# A nanobody against a hemerythrin-like helical surface

A tryptophan sits in the middle of this binding site, with charged and polar helix residues on one side and a largely hydrophobic patch on the other. It belongs to the target, a putative hemerythrin-like metal-binding domain-containing protein from Alphaproteobacteria.

Target sequence: MTRLKWKDEYSVGDGEIDRQHQNLFSLIDRLEDHDLDASALAITFDKLDLYVGEHFADEEEKLIACNYDDLDAHIRQHNEFRDWLNTAKESFKSANEANMSIGSNVHDFLRDWLLSHILTADQAYKDWINK

Starting nanobody (VHH): EVQLVESGGGLVQPGGSLRLSCTASGMISSILAIGWYRQAPGNQRELAATILPGNFLFYADSVKGRFTISRDKNTVYLQMNSLKPEDTAVYYCHLRLRRGDREVADYWGQGTQVTVSS

In silico complex, binder last:
């Protein structure tokens, strides 16, 4: 298991947002931790869900404050991820957390989504929030 | 329109096996979940198994280790082994689609009867 190494190109120029991005990768990496039992995996997923919600809210607030002109498109990407998370939460309730099966595909799916979002959608706002 | 076509139900003896399949057709956008729920007489519909994007699998306690869910594009399969009389139910294919920004819709098949005679 190889954890993501942070690179300067991931930065959006805002220290708080960059720190939140790094924390999100750390939480996603915990989902691939082979030593976690089903209960610990469910707790890690709940922490991820809460932190993602807070992170998206903080990011959207900054984009509103600077009148970012592509805000609606950015929010739509956030909502796509929220819809996935809400479906996962409902499935946890329906299946009892002890019966959850998480493979490396889920970790790769979440990491790839977040990295792509940072390198495309988040980079597009970089000059707006820093000037 | 979205249509779900189920097959594979039937009558089987305890310890036997069945394989259900369900194909989603029509305007299939982003699939958030595809899987199987079941409803025995007098009970509420309950999850049996479902798949989310990223190959994220969920199983009810009552079927774990005996049922295996798999997906090939818009078709979902449920391999049911070591069947018990308690598995007797109507099995419904379930599909959740993301149809727009925060527009989520659930679709259900007509159901297929699985009967495990004892």
């Amino acid at each position: 298991m190889t954890r993501l190494k942070w690179k300067d190109e991931y930065s959006v120029g805002d220290g708080e947002i960059d720190r939140q991005h790094q924390n999100l990768f750390s939480l996603i990496d915990r989902l691939e931790d082979h030593d976690l039992d089903a209960s610990a995996l469910a707790i890690t997923f709940d922490k991820l869900d809460l932190y993602v919600g807070e992170h998206f809210a903080d990011e959207e607030e900054k984009l509103i404050a600077c009148n970012y002109d592509d805000l609606d498109a950015h929010i739509r990407q956030h909502n796509e991820f929220r819809d996935w998370l809400n479906t996962a939460k409902e499935s946890f309730k329906s299946a009892n957390e002890a019966n959850m099966s998480i493979g490396s595909n889920v970790h790769d799916f979440l990491r790839d989504w977040l990295l792509s979002h940072i390198l495309t959608a988040d980079q597009a706002y970089k000059d707006w929030i820093n000037k | 329109e979205v249509q779900l076509v189920e097959s594979g139900g039937g009558l089987v003896q305890p310890g036997g096996s069945l394989r259900l399949s369900c194909t989603a057709s029509g305007m299939i956008s982003s699939i958030l979940a595809i899987g199987w729920y079941r409803q025995a007489p007098g009970n509420q519909r309950e999850l049996a198994a479902t798949i989310l994007p990223g190959n994220f699998l969920f199983y009810a306690d009552s079927v774990k280790g005996r049922f295996t869910i798999s997906r090939d594009k818009n078709t979902v399969y449920l391999q049911m082994n070591s069947l018990k009389p308690e598995d007797t139910a109507v099995y419904y294919c379930h599909l959740r689609l993301r149809r727009g920004d925060r527009e989520v819709a659930d679709y259900w098949g007509q159901g297929t009867q699985v009967t495990v005679s004892s």

Nothing here is measured in a laboratory: structures and binding outcomes alike are computed predictions. Residues are numbered sequentially along each chain, without an antibody numbering scheme. Every mutation is in the binder, and each design is built on and compared with the current lead, the best design so far.

## The polar edge and the central helix

In which direction does D101->E + V104->I shift affinity for the target?

Result: Downward; predicted affinity drops, and the starting design stays. In CDR3, binder D101 lies against target R76 and hydrogen-bonds to target N79. The longer glutamate forms a salt bridge with R76 but leaves N79, while isoleucine meets target D83 just as valine does. The new charge pair may not repay the lost hydrogen bond, though this design cannot separate the two mutations.

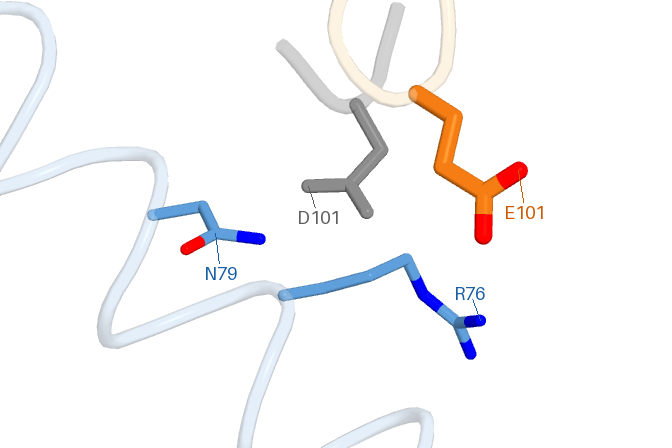
D101->E near target R76 and N79, with the old side chain gray, the new one orange and target residues blue. The close-ups each come from a single predicted structure, whose polar contacts are dashed; some don't hold up in repeat predictions, and the text doesn't count them.

What does L52->N + F58->L do to affinity?

Result: It greatly reduces predicted affinity, and the pair is dropped. In CDR2, binder L52 rests on target T87 and A88, and binder F58 covers target A88, S91, F92 and A95. The variant cannot be placed reliably, so its contacts are unknown. Making one hydrophobic side chain polar while shrinking another plausibly removes too much packing.

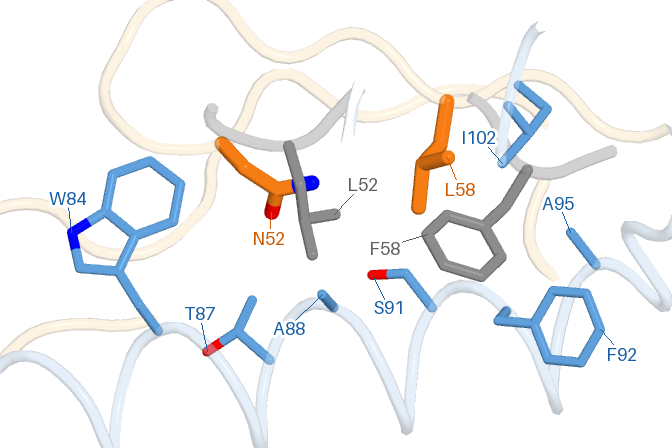
L52->N + F58->L among target W84, T87, A88, S91, F92, A95 and I102.

Is binding enhanced by V104->I alone?

Result: Yes, predicted binding is enhanced, and this becomes the current lead. Both side chains touch only target D83, so the contacts do not explain the gain. Because isoleucine helps by itself, D101->E is the likely liability in the first design.

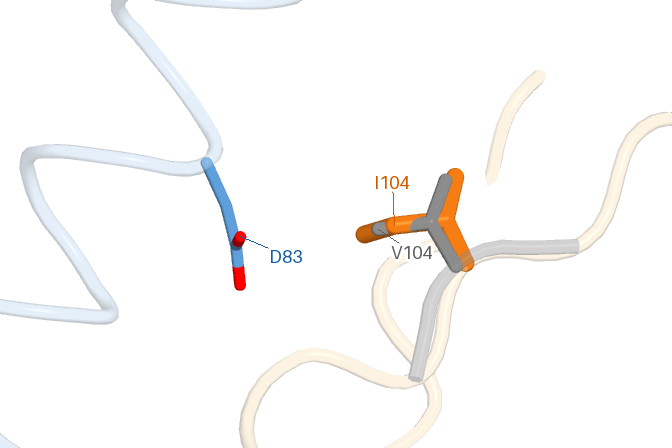
V104->I beside target D83.

## CDR1 and CDR2 around the tryptophan

Is binding impaired by P53->G?

Result: Yes, modelled binding is severely impaired, so proline stays. Binder P53 lies against target W84 and F109, whereas glycine keeps only the backbone hydrogen bond to W84. A few contacts appear elsewhere, but binder G54 loses its backbone bond to target V106, binder F56 leaves target F45, and binder L32 leaves W84. In this version of CDR2, the rigid proline seems to hold its neighbors in place.

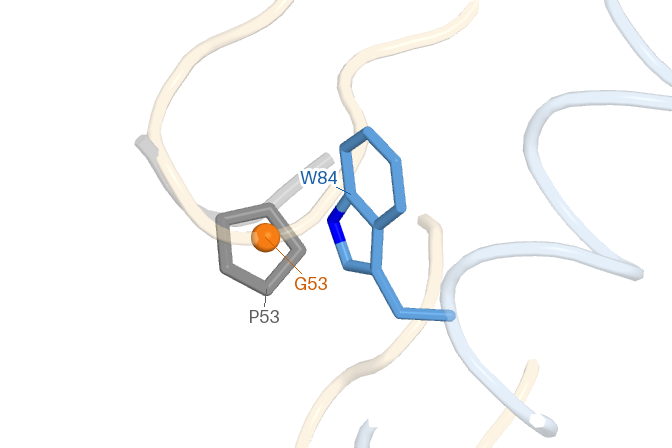
P53->G beside target W84, with the old binder laid onto the new pose.

Is the L32->M + L57->F design going to bind worse?

Result: Yes, it is predicted to bind worse and is set aside. Binder L32 spans target D83, W84 and T87, but methionine misses T87. Binder L57 touches target S101 and shares a backbone hydrogen bond with it, while phenylalanine finds no lasting contact. Either loss could be responsible.

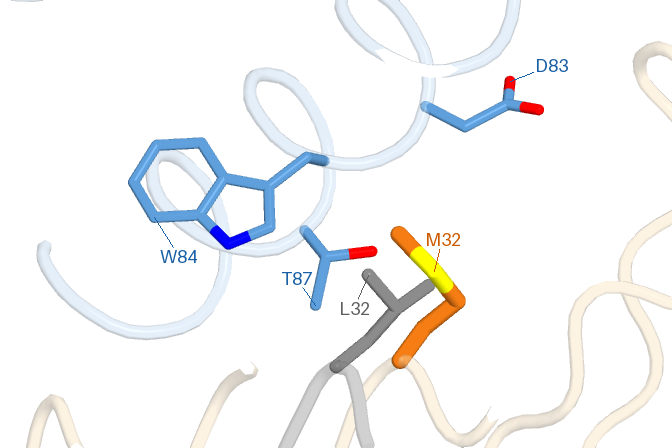
L32->M beside target D83, W84 and T87.

Would G54->A + D101->E bind less well than the current lead?

Result: Yes, far less well in the prediction, and neither mutation is kept. Alanine touches target F109 but gives up glycine's backbone bond to target V106. Glutamate only grazes target N79, without aspartate's hydrogen bond there or its contact with target R76. Binder L32 and P53 also lose packing. The added methyl may displace CDR2, but glutamate is already suspect, so the blame cannot be assigned.

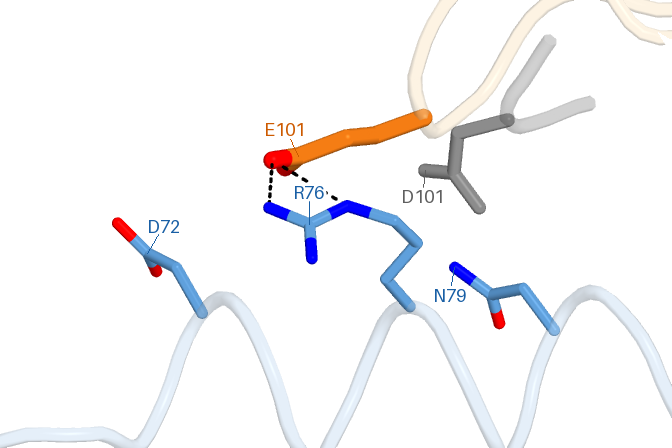
D101->E near target D72, R76 and N79.

## CDR2 and the hydrophobic patch

Which way does L32->P + F56->Q move affinity?

Result: Downward; computed affinity falls steeply, and the current lead stands. Binder F56 sits among target F45, W84, A88, M100, I102 and V106, and binder L32 covers target D83, W84 and T87. No dependable bound arrangement emerges for the variant. A polar amide probably suits that oily patch poorly, and proline may distort CDR1.

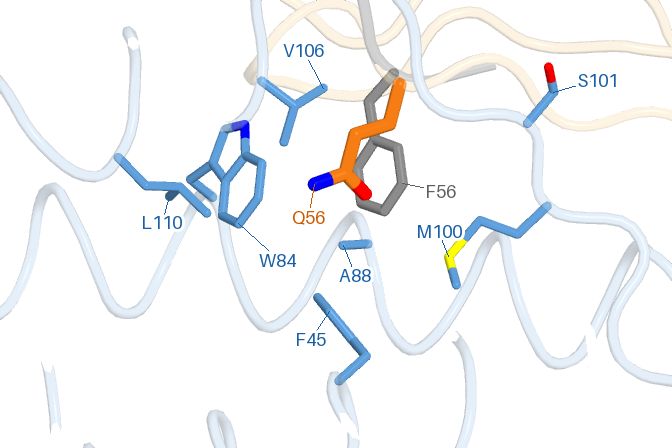
F56->Q among target F45, W84, A88, M100, S101, V106 and L110, with the variant laid onto the earlier design's pose.

What happens to affinity with P53->S + F58->L?

Result: Predicted affinity is reduced, so the pair is discarded. Serine keeps the backbone bond to target W84 but lacks proline's packing against W84 and F109. Binder F58 reaches target S91, F92, A95 and M100, whereas leucine reaches only S91. As with P53->G, the bond from binder G54 to target V106 disappears, which supports the idea that proline braces this form of the loop.

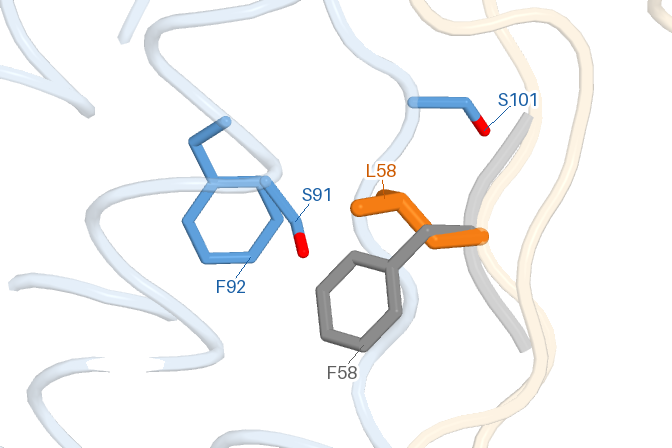
F58->L near target S91, F92 and S101, with the old binder laid onto the new pose.

Does F56->P + L57->I enhance binding?

Result: Yes, modelled binding is enhanced, and both mutations enter the current lead. Proline keeps phenylalanine's contacts with target W84 and V106 and trades F45, A88, M100 and I102 for N105 and F109. Isoleucine loses leucine's hold on target S101 without a stable replacement. Meanwhile, binder L52 gains target W84 and binder F58 gains target V106, while binder P53 leaves F109 and binder G54 loses its backbone bond. The loop appears to settle differently, though neither mutation can be credited alone.

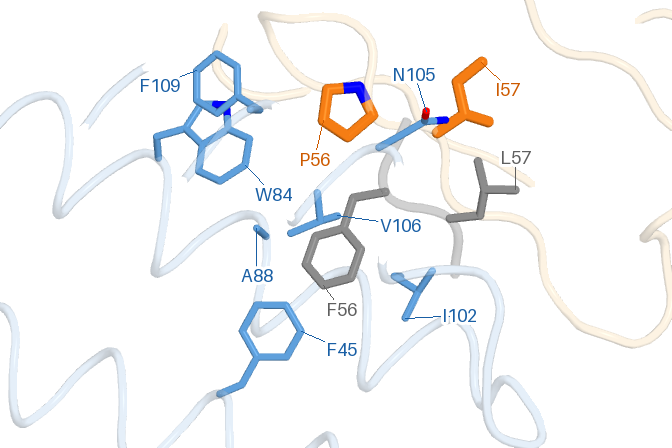
F56->P + L57->I among target F45, W84, A88, I102, N105, V106 and F109.

Does P53->G + F58->L impair binding?

Result: Not at all; predicted binding improves, and this becomes the current lead. Glycine gives up packing against target W84 but retains the backbone bond. Leucine keeps target S91, F92 and I102, exchanging A88 and V106 for M100. Binder I57 gains a backbone hydrogen bond to target N105. In the framework, binder Y37 now touches target S94, and binder L47 bonds to its backbone.

Both mutations appear earlier in losing designs. Perhaps binder P56 now supplies the stiffness that P53 provided, so a substitution's value depends on the loop around it.

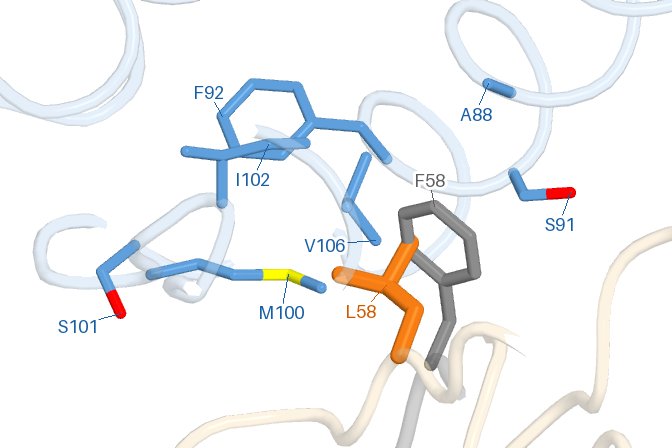
F58->L among target A88, S91, F92, M100, S101, I102 and V106.

Is the P56->M design going to bind worse?

Result: Yes, far worse by computation, so proline remains. Binder P56 touches target N105, V106 and F109. Methionine swaps F109 for target W84, and the bond from binder I57 to N105 vanishes. Since methionine is also hydrophobic, the loss probably reflects shape and backbone restraint in a stretch now left without proline.

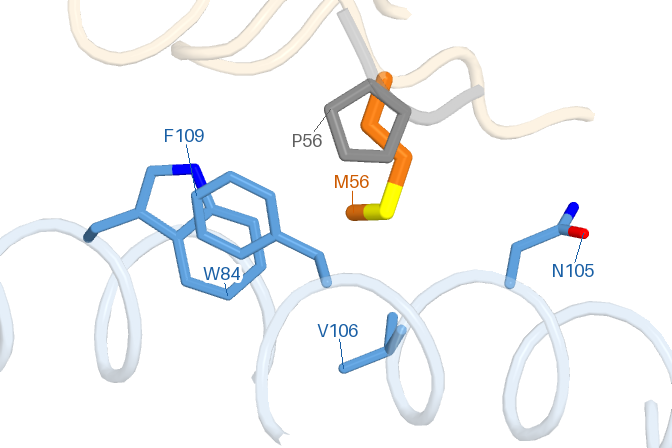
P56->M near target W84, N105, V106 and F109.

## Along the central helix

In which direction does D101->N shift affinity?

Result: Neither; expected affinity is about the same, and the current lead keeps aspartate. Asparagine still touches target N79 but loses the hydrogen bond, while binder R102 gains contact with target R82. Neither the charge nor that bond seems essential, so glutamate's earlier trouble may come from its length.

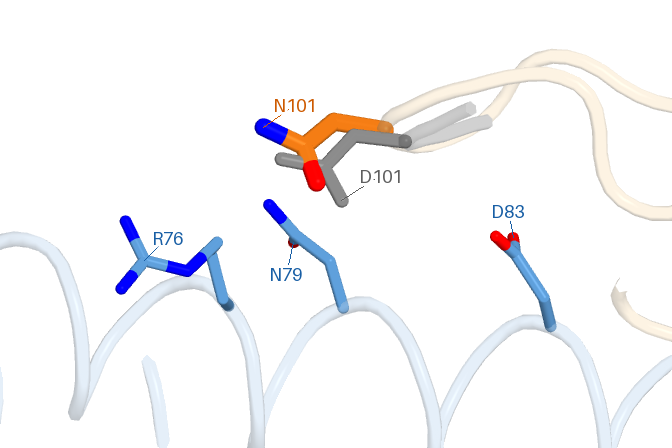
D101->N near target R76, N79 and D83.

What does L32->F do to affinity?

Result: It reduces predicted affinity, and leucine stays. Both residues touch target D83, W84 and T87, so the differences lie elsewhere. Binder R98 loses packing against target E80 and D83, and binder K64 loses a hydrogen bond to target S101, although binder D61 gains target E97. The bulkier ring may nudge other parts of the interface out of position.

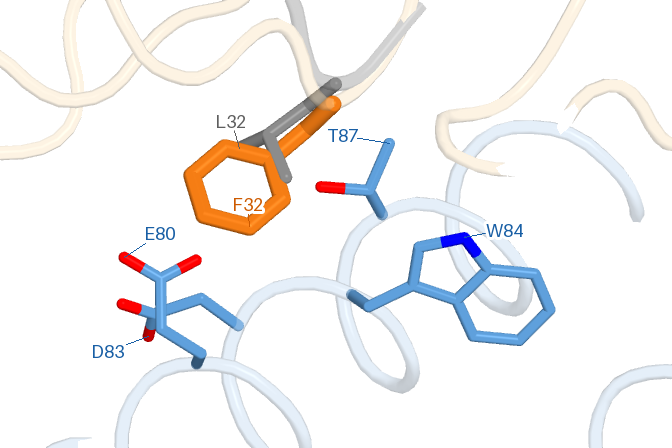
L32->F beside target E80, D83, W84 and T87.

Is binding enhanced by L32->Q + G53->I?

Result: No, modelled binding is greatly diminished, and the pair is dropped. Glutamine only brushes target D83, W84 and T87, where leucine sits snugly. Isoleucine keeps the backbone bond to W84 and adds packing there, but binder L58 loses target S91. A polar residue in CDR1, a branched one crowding the CDR2 turn, or both could account for the fall.

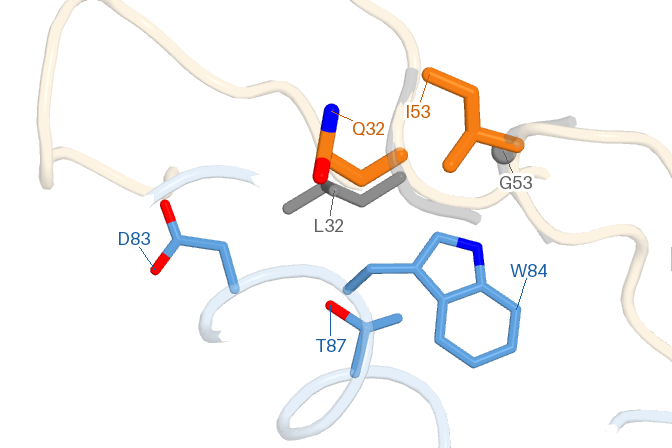
L32->Q + G53->I beside target D83, W84 and T87.

Is binding impaired by L32->D + L58->N?

Result: Yes, predicted binding is severely impaired, and both leucines stay. Binder L32 lies against target D83, W84 and T87, and binder L58 against target S91, F92, M100 and I102. The variant's placement is too uncertain to reveal new contacts. Aspartate plausibly repels D83, and asparagine would bring an amide into mostly nonpolar surroundings.

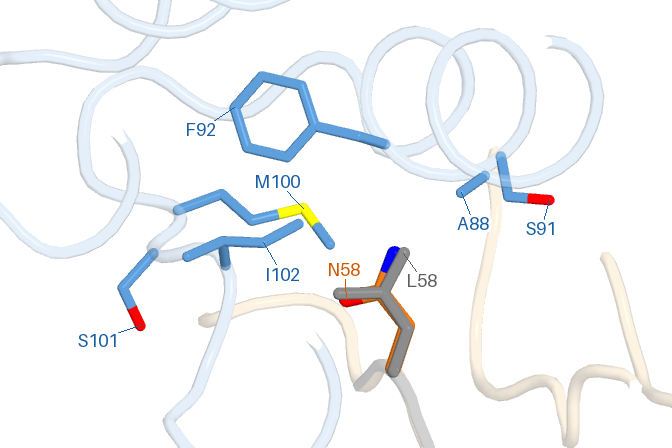
L58->N among target A88, S91, F92, M100, S101 and I102, with the variant laid onto the earlier design's pose.

## The whole interface

The best design carries P53->G + F56->P + L57->I + F58->L + V104->I. It is predicted to bind far better than the start, and its interface is modelled with confidence.

Final sequence: EVQLVESGGGLVQPGGSLRLSCTASGMISSILAIGWYRQAPGNQRELAATILGGNPILYADSVKGRFTISRDKNTVYLQMNSLKPEDTAVYYCHLRLRRGDREIADYWGQGTQVTVSS

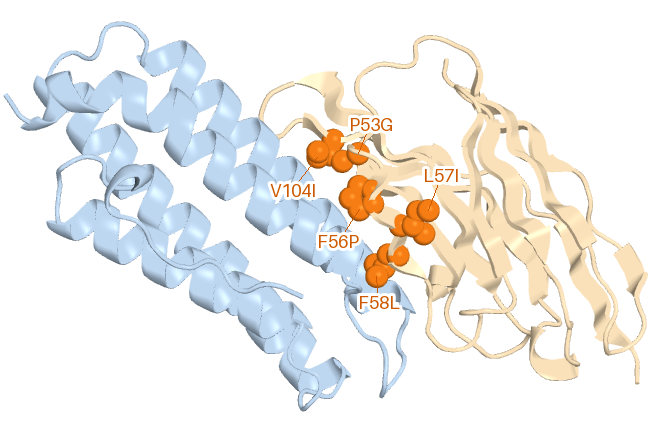
The final complex, with the target pale blue, the binder pale orange and side chains that differ from the start as orange spheres.

The predictions favor moderately sized hydrophobic side chains at the center: binder L32 and L52 against target W84, and binder L58 against target F92, M100 and I102. They favor CDR2 as a matched set, with binder P56 on target V106 and F109, and the backbones of binder G53 and I57 bonded to target W84 and N105. G53 and L58 succeed here only together and alongside P56 and I57.

At the polar edge, the favored design keeps binder R96 and R98 paired with target E90 and D83, although neither arginine is varied. The predictions prefer isoleucine to valine at binder position 104 and accept a short aspartate or asparagine at 101. They disfavor designs with glutamate at 101, phenylalanine at 32, methionine in place of P56, or polar replacements at 32, 52, 56 and 58, though those polar changes are seen only in paired mutations.